The target was a carrier domain-containing protein from unclassified Gemmatimonadota, possibly a single domain of it.

Target sequence: MPVTEILERTRAYVRDNFLYMRPDFVLGDDDPLLAKGVIDSMGVMEMIGFLTSEFGIAVADEEVTEENLGSVSAIARFVSGKARQTEAA

Starting nanobody, numbered sequentially along the chain: QVQLQESGGGLVQPGGSLTLSCAASGYNSSPLAVGWFRQAPGKENEGVAAILIGFGYTTYADSVKGRFTISRDNAKDTVYLRMNSLKPEDTAIYYCASYRLPPESSDVIVYWGQGTQVTVSS

Structure prediction before any mutation:
Amino acid sequence: MPVTEILERTRAYVRDNFLYMRPDFVLGDDDPLLAKGVIDSMGVMEMIGFLTSEFGIAVADEEVTEENLGSVSAIARFVSGKARQTEAA
Amino acid sequence: QVQLQESGGGLVQPGGSLTLSCAASGYNSSPLAVGWFRQAPGKENEGVAAILIGFGYTTYADSVKGRFTISRDNAKDTVYLRMNSLKPEDTAIYYCASYRLPPESSDVIVYWGQGTQVTVSS
């Protein structure tokens, strides 16, 4: 799956589930989701469920980090890397 | 299997300080999150503090904000609760809870410690 499609699906998920009451909020791909108040700790757990079901990847405890999951762009890079590893096996 | 061991409880005078530790063993040392809870006699469990490990994001109950600090030792798999300006109403059994993702599930599982007693009394 192309990274651009992963980005689009992730943007849509974040907007639909966390920003539906804030239609004027402009979500940038590099915006820090926790620091900007877009999601909270429960939202991170829900996001992991979305990623596993939508993209068919497994997420380990130690991979739940700001570098991997802290922004839409980080998520897209993380998911893209996991999907390639799964398909290459 | 994840096993949690709390330590650092005890008897302390009002206004005093105490640091609780929660050490994990038996699995990967980097959980998703760690929380501290407490239960006073005749009361329900109350969430006290939590840290989302990979983000360093911390939260606190209003009753302890500014007095308690949750932190993690990056070199050890240990989470601390530093408690300052302790009051008699902080007297409780304190439990740590570790939040983890099983390898074959998207469901978060919570592992509990055995609890450590904190008593604040003159």
């Amino acid at each position: 799956m192309p990274v651009t499609e992963i980005l689009e699906r992730t943007r849509a998920y974040v907007r639909d589930n966390f920003l539906y009451m804030r239609p004027d909020f402009v979500l940038g791909d590099d915006d820090p989701l926790l620091a900007k108040g877009v999601i909270d700790s429960m939202g991170v757990m829900e996001m992991i469920g979305f990623l596993t079901s939508e993209f068919g990847i497994a997420v380990a405890d130690e991979e739940v980090t700001e570098e991997n999951l802290g922004s839409v762009s980080a998520i897209a890079r993380f998911v893209s890397g996991k999907a390639r590893q799964t398909e290459a096996a | 299997q994840v096993q949690l061991q709390e330590s650092g409880g005890g008897l302390v005078q009002p206004g005093g300080s105490l640091t609780l530790s929660c050490a994990a063993s038996g699995y990967n040392s980097s959980p998703l999150a760690v929380g501290w809870f407490r239960q006073a006699p005749g009361k329900e469990n109350e969430g006290v503090a939590a840290i989302l490990i990979g983000f360093g994001y911390t939260t606190y109950a209003d009753s302890v904000k500014g007095r308690f600090t949750i932190s993690r030792d990056n070199a050890k798999d240990t989470v601390y609760l530093r408690m300052n300006s302790l009051k008699p109403e902080d007297t409780a059994i304190y439990y740590c809870a570790s939040y983890r993702l099983p390898p074959e599930s998207s469901d978060v599982i919570v592992y509990w410690g055995q609890g450590t007693q904190v008593t604040v009394s003159s």

None of these binders was made or tested, and all structures and binding effects are predictions.

The first variant changed serine 30 to arginine and leucine 32 to threonine in the binder's CDR1. Ser30 had grazed target Asp61 and Glu62, while Leu32 had packed against Met45 and Val64. This variant was predicted to bind more strongly than the start and became the incumbent. Arg30 hydrogen-bonded to the backbone of Asp61 and Val64, and Thr32 kept the packing while bonding to Asp61 through backbone and side chain. Binder Leu101 gained packing on Asp61, though Gly54 lost its backbone bond to target Glu66. The added donors probably suited this acidic patch, but neither substitution could be credited alone.

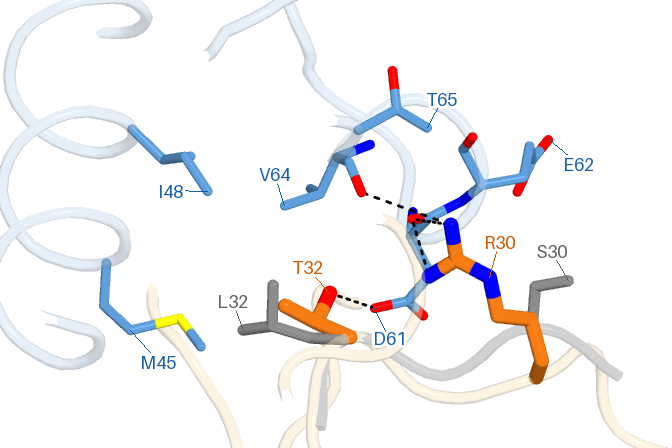
Serine 30 to arginine and leucine 32 to threonine, with old side chains gray, new ones orange and target residues, including Asp61, Glu62 and Val64, blue. In every panel, a dashed line is a polar contact in that particular model; the text counts only contacts that most of the models share.

In CDR3, tyrosine 99 to glutamate replaced a ring that lay against target Met45. The substitution was likely detrimental to binding, relative to the incumbent. No reliable pose emerged, but a carboxylate would plausibly be a poor partner for methionine's nonpolar side chain.

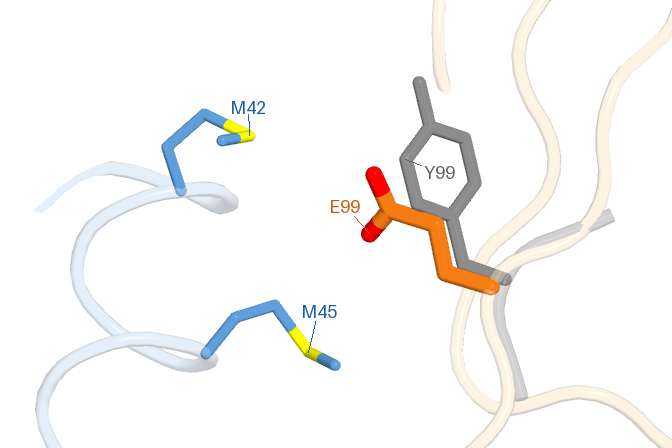
Tyrosine 99 to glutamate, with target Met42 and Met45.

Tyrosine 57 to phenylalanine in CDR2 was combined with tyrosine 99 to proline. The tyrosines had rested on target Leu34 and Met45, respectively. The pair was flagged as probably far looser than the incumbent. The variant could not be placed with confidence. Proline may have distorted CDR3 as well as removing the ring from Met45, though its effect was not isolated.

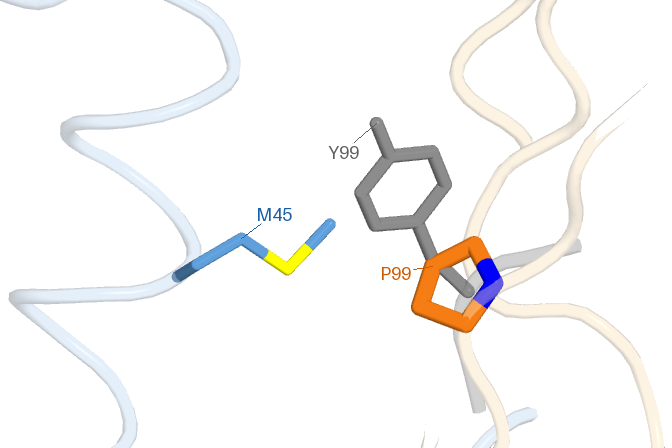
Tyrosine 99 to proline, laid onto the earlier design's pose beside target Met45.

Proline 102 to arginine altered a CDR3 position with no consistent target contact. In the prediction, this binder far outperformed the incumbent and replaced it. Arg102 made no lasting contact either, although binder Ser106 gained a hydrogen bond to the backbone of target Val59. The contacts hardly explained so large a gain. Removing proline may have let the loop settle, or positive charge may have complemented the acidic target.

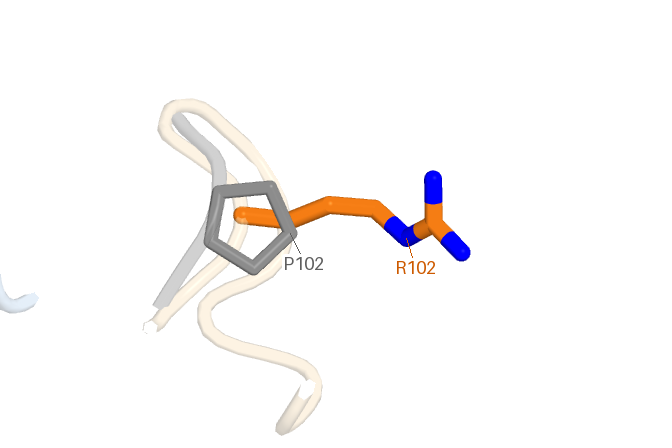
Proline 102 to arginine, with no target residue near enough to draw.

Phenylalanine 55 to tyrosine in CDR2 came with leucine 101 to isoleucine in CDR3. Phe55 had nestled among target Leu34, Val44, Val64, Thr65, Glu66, Leu69 and Gly70. Leu101 had packed against Ile48, Val59 and Asp61, with a backbone hydrogen bond to Asp61. Modelling indicated a greatly weakened interface. Ile101 kept those contacts, while Tyr55 traded packing on Leu69 and Gly70 for a bond to the Leu69 backbone. Binder Leu52 and Ser106 gained packing, but Arg30 lost its bond to target Val64 and Val108 left target Met45. Either the hydroxyl or isoleucine's branching could have shifted the fit.

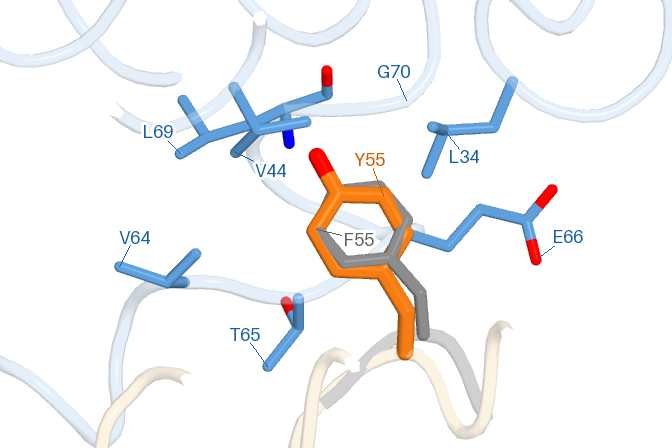
Phenylalanine 55 to tyrosine, amid target residues including Leu34, Val44, Leu69 and Gly70.

Serine 105 to threonine changed a CDR3 residue that only brushed target Thr52. The variant was predicted to bind about as strongly as the incumbent, which stayed. Thr105 was just as peripheral, so its extra methyl probably had little to press against.

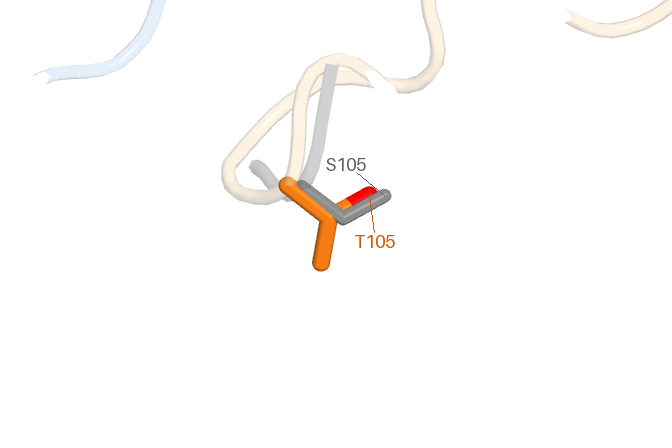
Serine 105 to threonine, with no target residue within drawing range.

In CDR1, proline 31 to histidine replaced a residue in slight contact with target Asp61. The substitution was likely unfavorable for binding. His31 found no stable partner, and its neighbors Arg30 and Thr32 lost their backbone-mediated hydrogen bonds to the target. Proline's rigidity had probably held them in position.

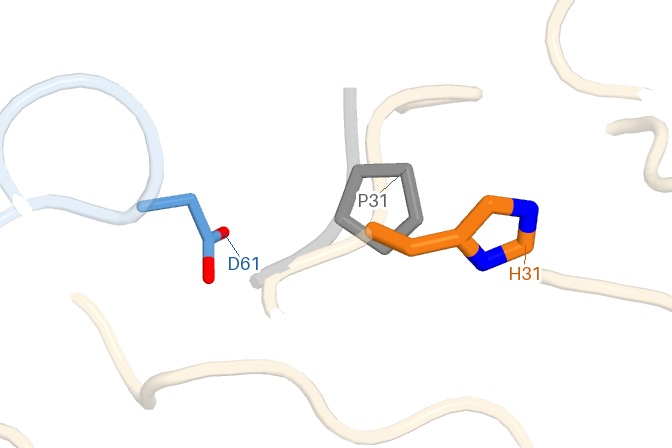
Proline 31 to histidine, near target Asp61.

Tyrosine 57 to arginine exchanged the CDR2 ring that leaned on target Leu34. It was flagged as probably looser than the incumbent. Arg57 still packed on Leu34 and added a hydrogen bond to its backbone, while binder Leu52 reached target Ser41. The extra contacts did not account for the result, but a flexible, charged chain may cover leucine less well than a ring.

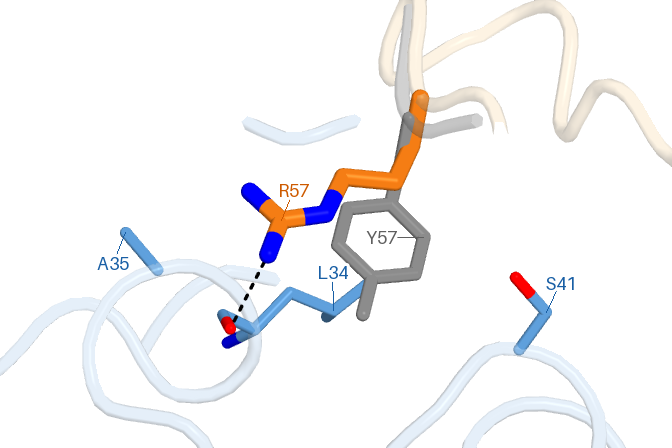
Tyrosine 57 to arginine, with target Leu34, Ala35 and Ser41.

Glutamate 104 to arginine reversed a charge in CDR3, at a residue that skimmed target Ala58. This binder roughly matched the incumbent in predicted binding and was not kept. Arg104 also only skimmed Ala58, suggesting that positive charge was not useful just anywhere on the loop.

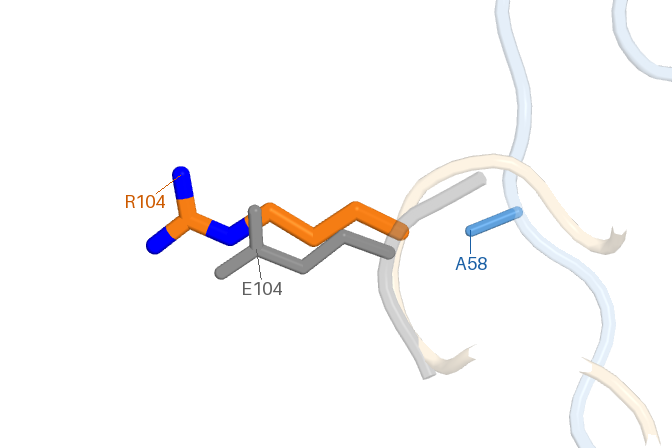
Glutamate 104 to arginine, beside target Ala58.

Alanine 33 to tryptophan in CDR1 was paired with phenylalanine 55 to tyrosine. Ala33 had lightly touched target Met45, and Phe55 had occupied the pocket around Val44 and Leu69. By the model's account, the interface became much weaker. No dependable pose was found. Tryptophan may have been too bulky, but the tyrosine could also have been responsible.

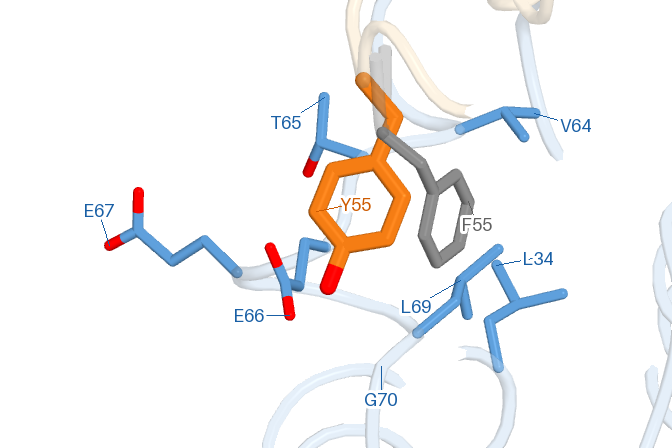
Phenylalanine 55 to tyrosine, overlaid on the earlier design's pose near target Leu34, Val64, Glu66 and Leu69.

Another variant joined arginine 30 to tyrosine with phenylalanine 55 to tyrosine. Arg30 had bonded to the backbone of target Asp61 and Val64 and lain against Glu62, while Phe55 had filled its pocket. The variant was predicted to bind much less strongly. Tyr30 merely grazed Asp61, and Tyr55 again exchanged packing on Leu69 and Gly70 for a bond to the Leu69 backbone. Binder Leu52 picked up target Ser41. Losing arginine's bonds and burying a hydroxyl were both plausible costs.

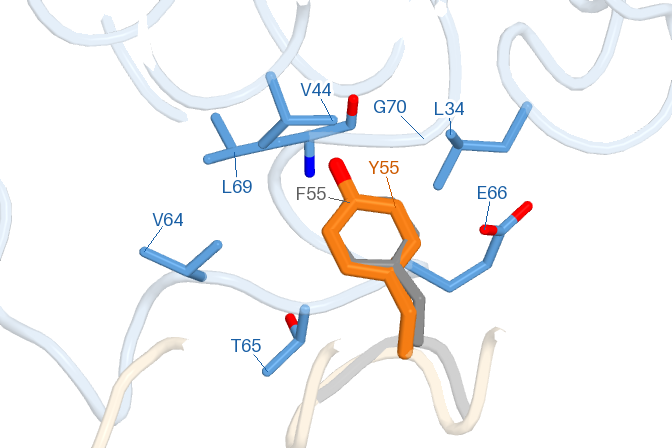
Phenylalanine 55 to tyrosine, with target residues including Val44, Val64, Leu69 and Gly70.

Arginine 30 to lysine and tyrosine 57 to lysine altered the residues facing target Asp61, Glu62 and Val64 on one side and Leu34 on the other. Together they were likely very detrimental to binding. The pose was uncertain. Lysine keeps arginine's charge without its broad hydrogen-bonding head, and at position 57 it removed the ring, so either could have mattered.

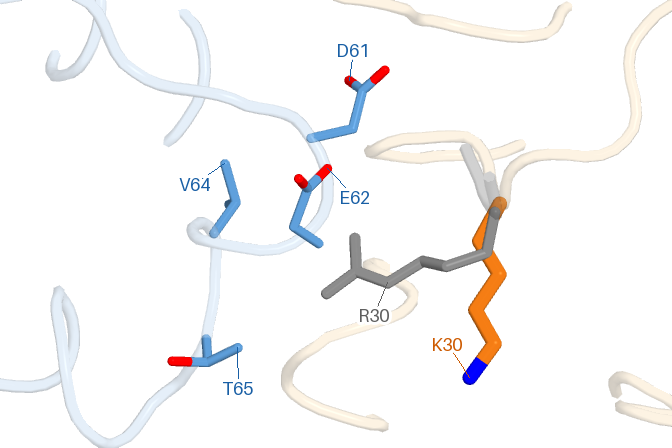
Arginine 30 to lysine, with target Asp61, Glu62, Val64 and Thr65.

Serine 29 to aspartate in CDR1 accompanied leucine 101 to threonine. Ser29 had brushed target Glu62, and Leu101 had sat against Ile48, Val59 and Asp61. The combination was flagged as probably much looser. Asp29 held no consistent contact. Thr101 kept the packing partners and added hydrogen bonds to Val59 and Asp61, while binder Ser106 lost its bond to Val59. Repulsion from Glu62 or reduced nonpolar bulk at position 101 may have outweighed the new bonds.

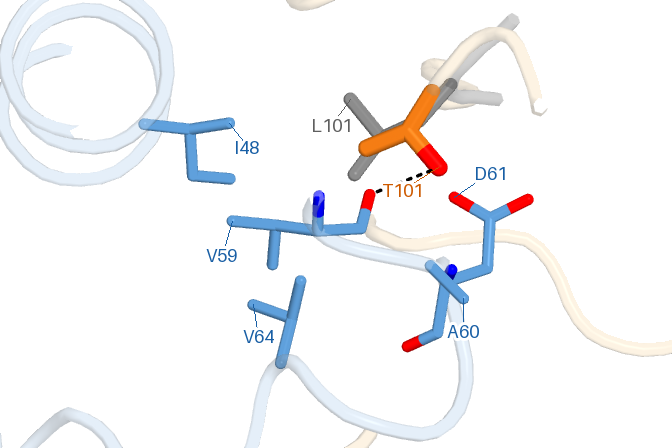
Leucine 101 to threonine, among target Ile48, Val59, Ala60, Asp61 and Val64.

Alanine 33 to proline was tried with tyrosine 57 to phenylalanine. The old residues had grazed target Met45 and packed on Leu34, respectively. This binder fell far short of the incumbent in predicted binding. It had no trustworthy pose. Proline, which removes a backbone donor at the end of CDR1, was the more drastic substitution and the likelier cause.

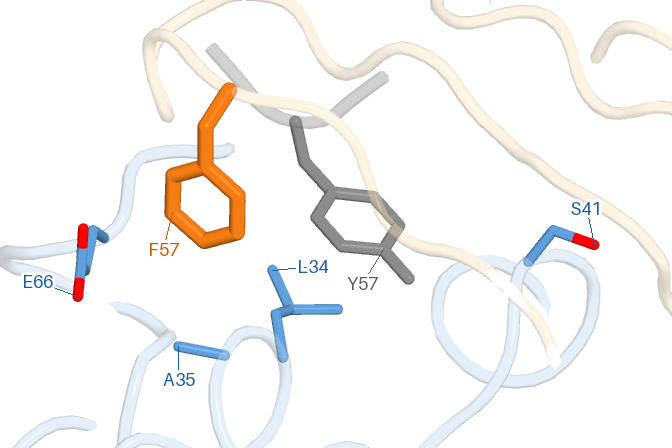
Tyrosine 57 to phenylalanine, with target Leu34, Ala35, Ser41 and Glu66.

In CDR3, proline 103 to threonine replaced a residue at the fringe of target Ala58. Modelling left the interface about as strong, and the incumbent stood. Thr103 remained marginal, and binder Thr32 lost its packing on target Met45 at little apparent cost. This proline's rigidity seemed dispensable.

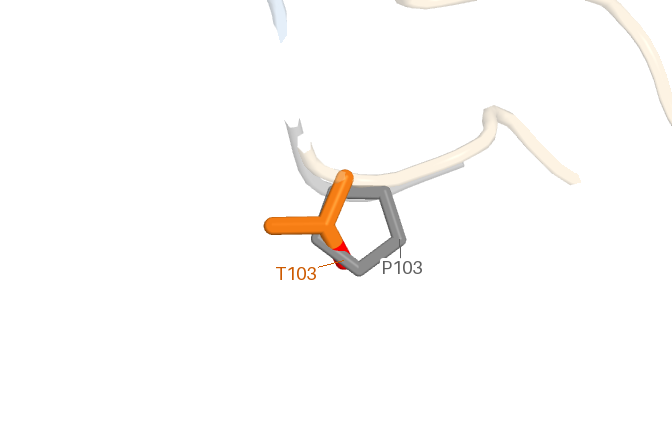
Proline 103 to threonine, with no target residue close enough to show.

Glycine 54 to aspartate and phenylalanine 55 to leucine changed adjacent CDR2 residues. In the incumbent, Gly54 had regained its backbone bond to target Glu66, and Phe55 sat in its pocket. The variant was expected to bind far less strongly. No convincing pose was obtained. Aspartate may have repelled Glu66 or strained the turn, and leucine may have underfilled the pocket.

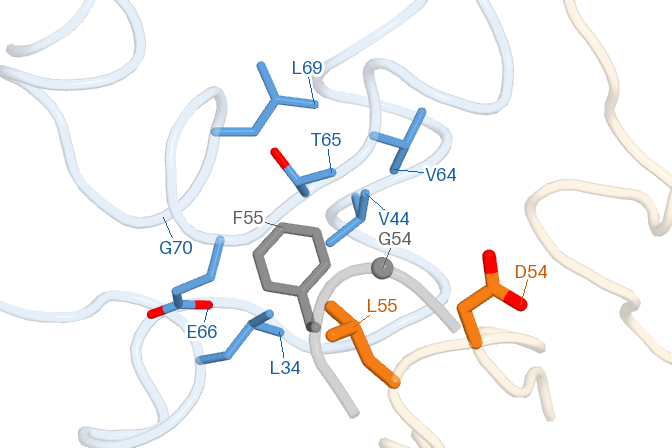
Glycine 54 to aspartate and phenylalanine 55 to leucine, with target residues including Leu34, Val44, Glu66 and Leu69.

Tyrosine 57 to phenylalanine was combined with serine 106 to glycine in CDR3. Tyr57 had packed on target Leu34, and Ser106 had bonded to the Val59 backbone. The pair was likely beneficial for binding and became the incumbent. Phe57 stayed on Leu34, while Gly106 only brushed Ile48 and Thr52. Binder Pro103 gained a backbone-to-backbone bond with target Val59, and the Ser105 backbone bonded to target Thr52, although binder Thr32 lost Met45. Glycine may have let CDR3 reseat, but the two effects were not separated. Phe57's presence here suggested that the prolines had caused its earlier pairings' predicted losses.

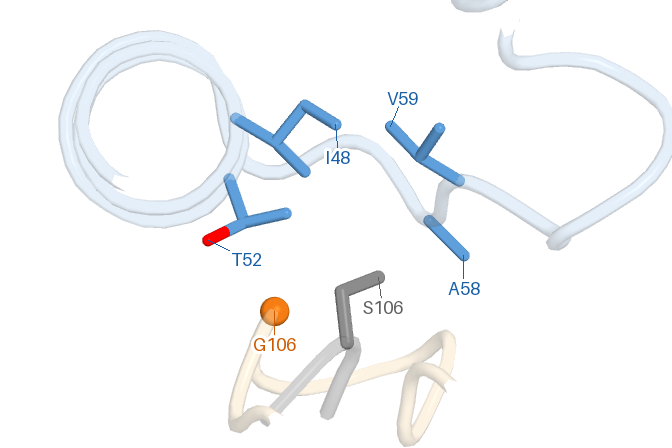
Serine 106 to glycine, with target Ile48, Thr52, Ala58 and Val59.

That variant was the best overall, carrying Arg30, Thr32, Phe57, Arg102 and Gly106. It was predicted to bind far better than the start, with moderate confidence in the interface.

Final sequence: QVQLQESGGGLVQPGGSLTLSCAASGYNSRPTAVGWFRQAPGKENEGVAAILIGFGFTTYADSVKGRFTISRDNAKDTVYLRMNSLKPEDTAIYYCASYRLRPESGDVIVYWGQGTQVTVSS

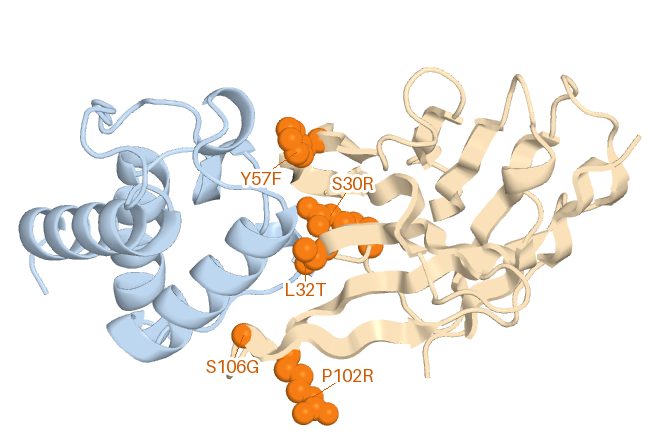
The final complex, with the target pale blue, the binder pale orange and side chains that differ from the start as orange spheres.

The predictions favored nonpolar cover for the target's hydrophobic face: binder Phe55 in the pocket around Val44 and Leu69, an aromatic ring at position 57 on Leu34, Tyr99 and Val108 on Met45, and Leu101 against Ile48 and Val59. Around target Asp61 and Glu62, they favored hydrogen-bond donors at binder Ser29, Arg30 and Thr32, apparently positioned by Pro31. Binder Gly54 supplied a backbone bond to target Glu66. CDR3 did best with Arg102 and Gly106, while positions 103 to 105 tolerated the substitutions tried.

The clearest things to avoid were glutamate at binder position 99, histidine at 31, arginine at 57 and the original proline at 102. Paired substitutions also argued, less directly, against replacing Phe55 or Leu101, placing bulk or proline at 33, and adding aspartate near the target's glutamates. Extra hydrogen bonds did not reliably improve predicted binding when they came with changes to the nonpolar anchors.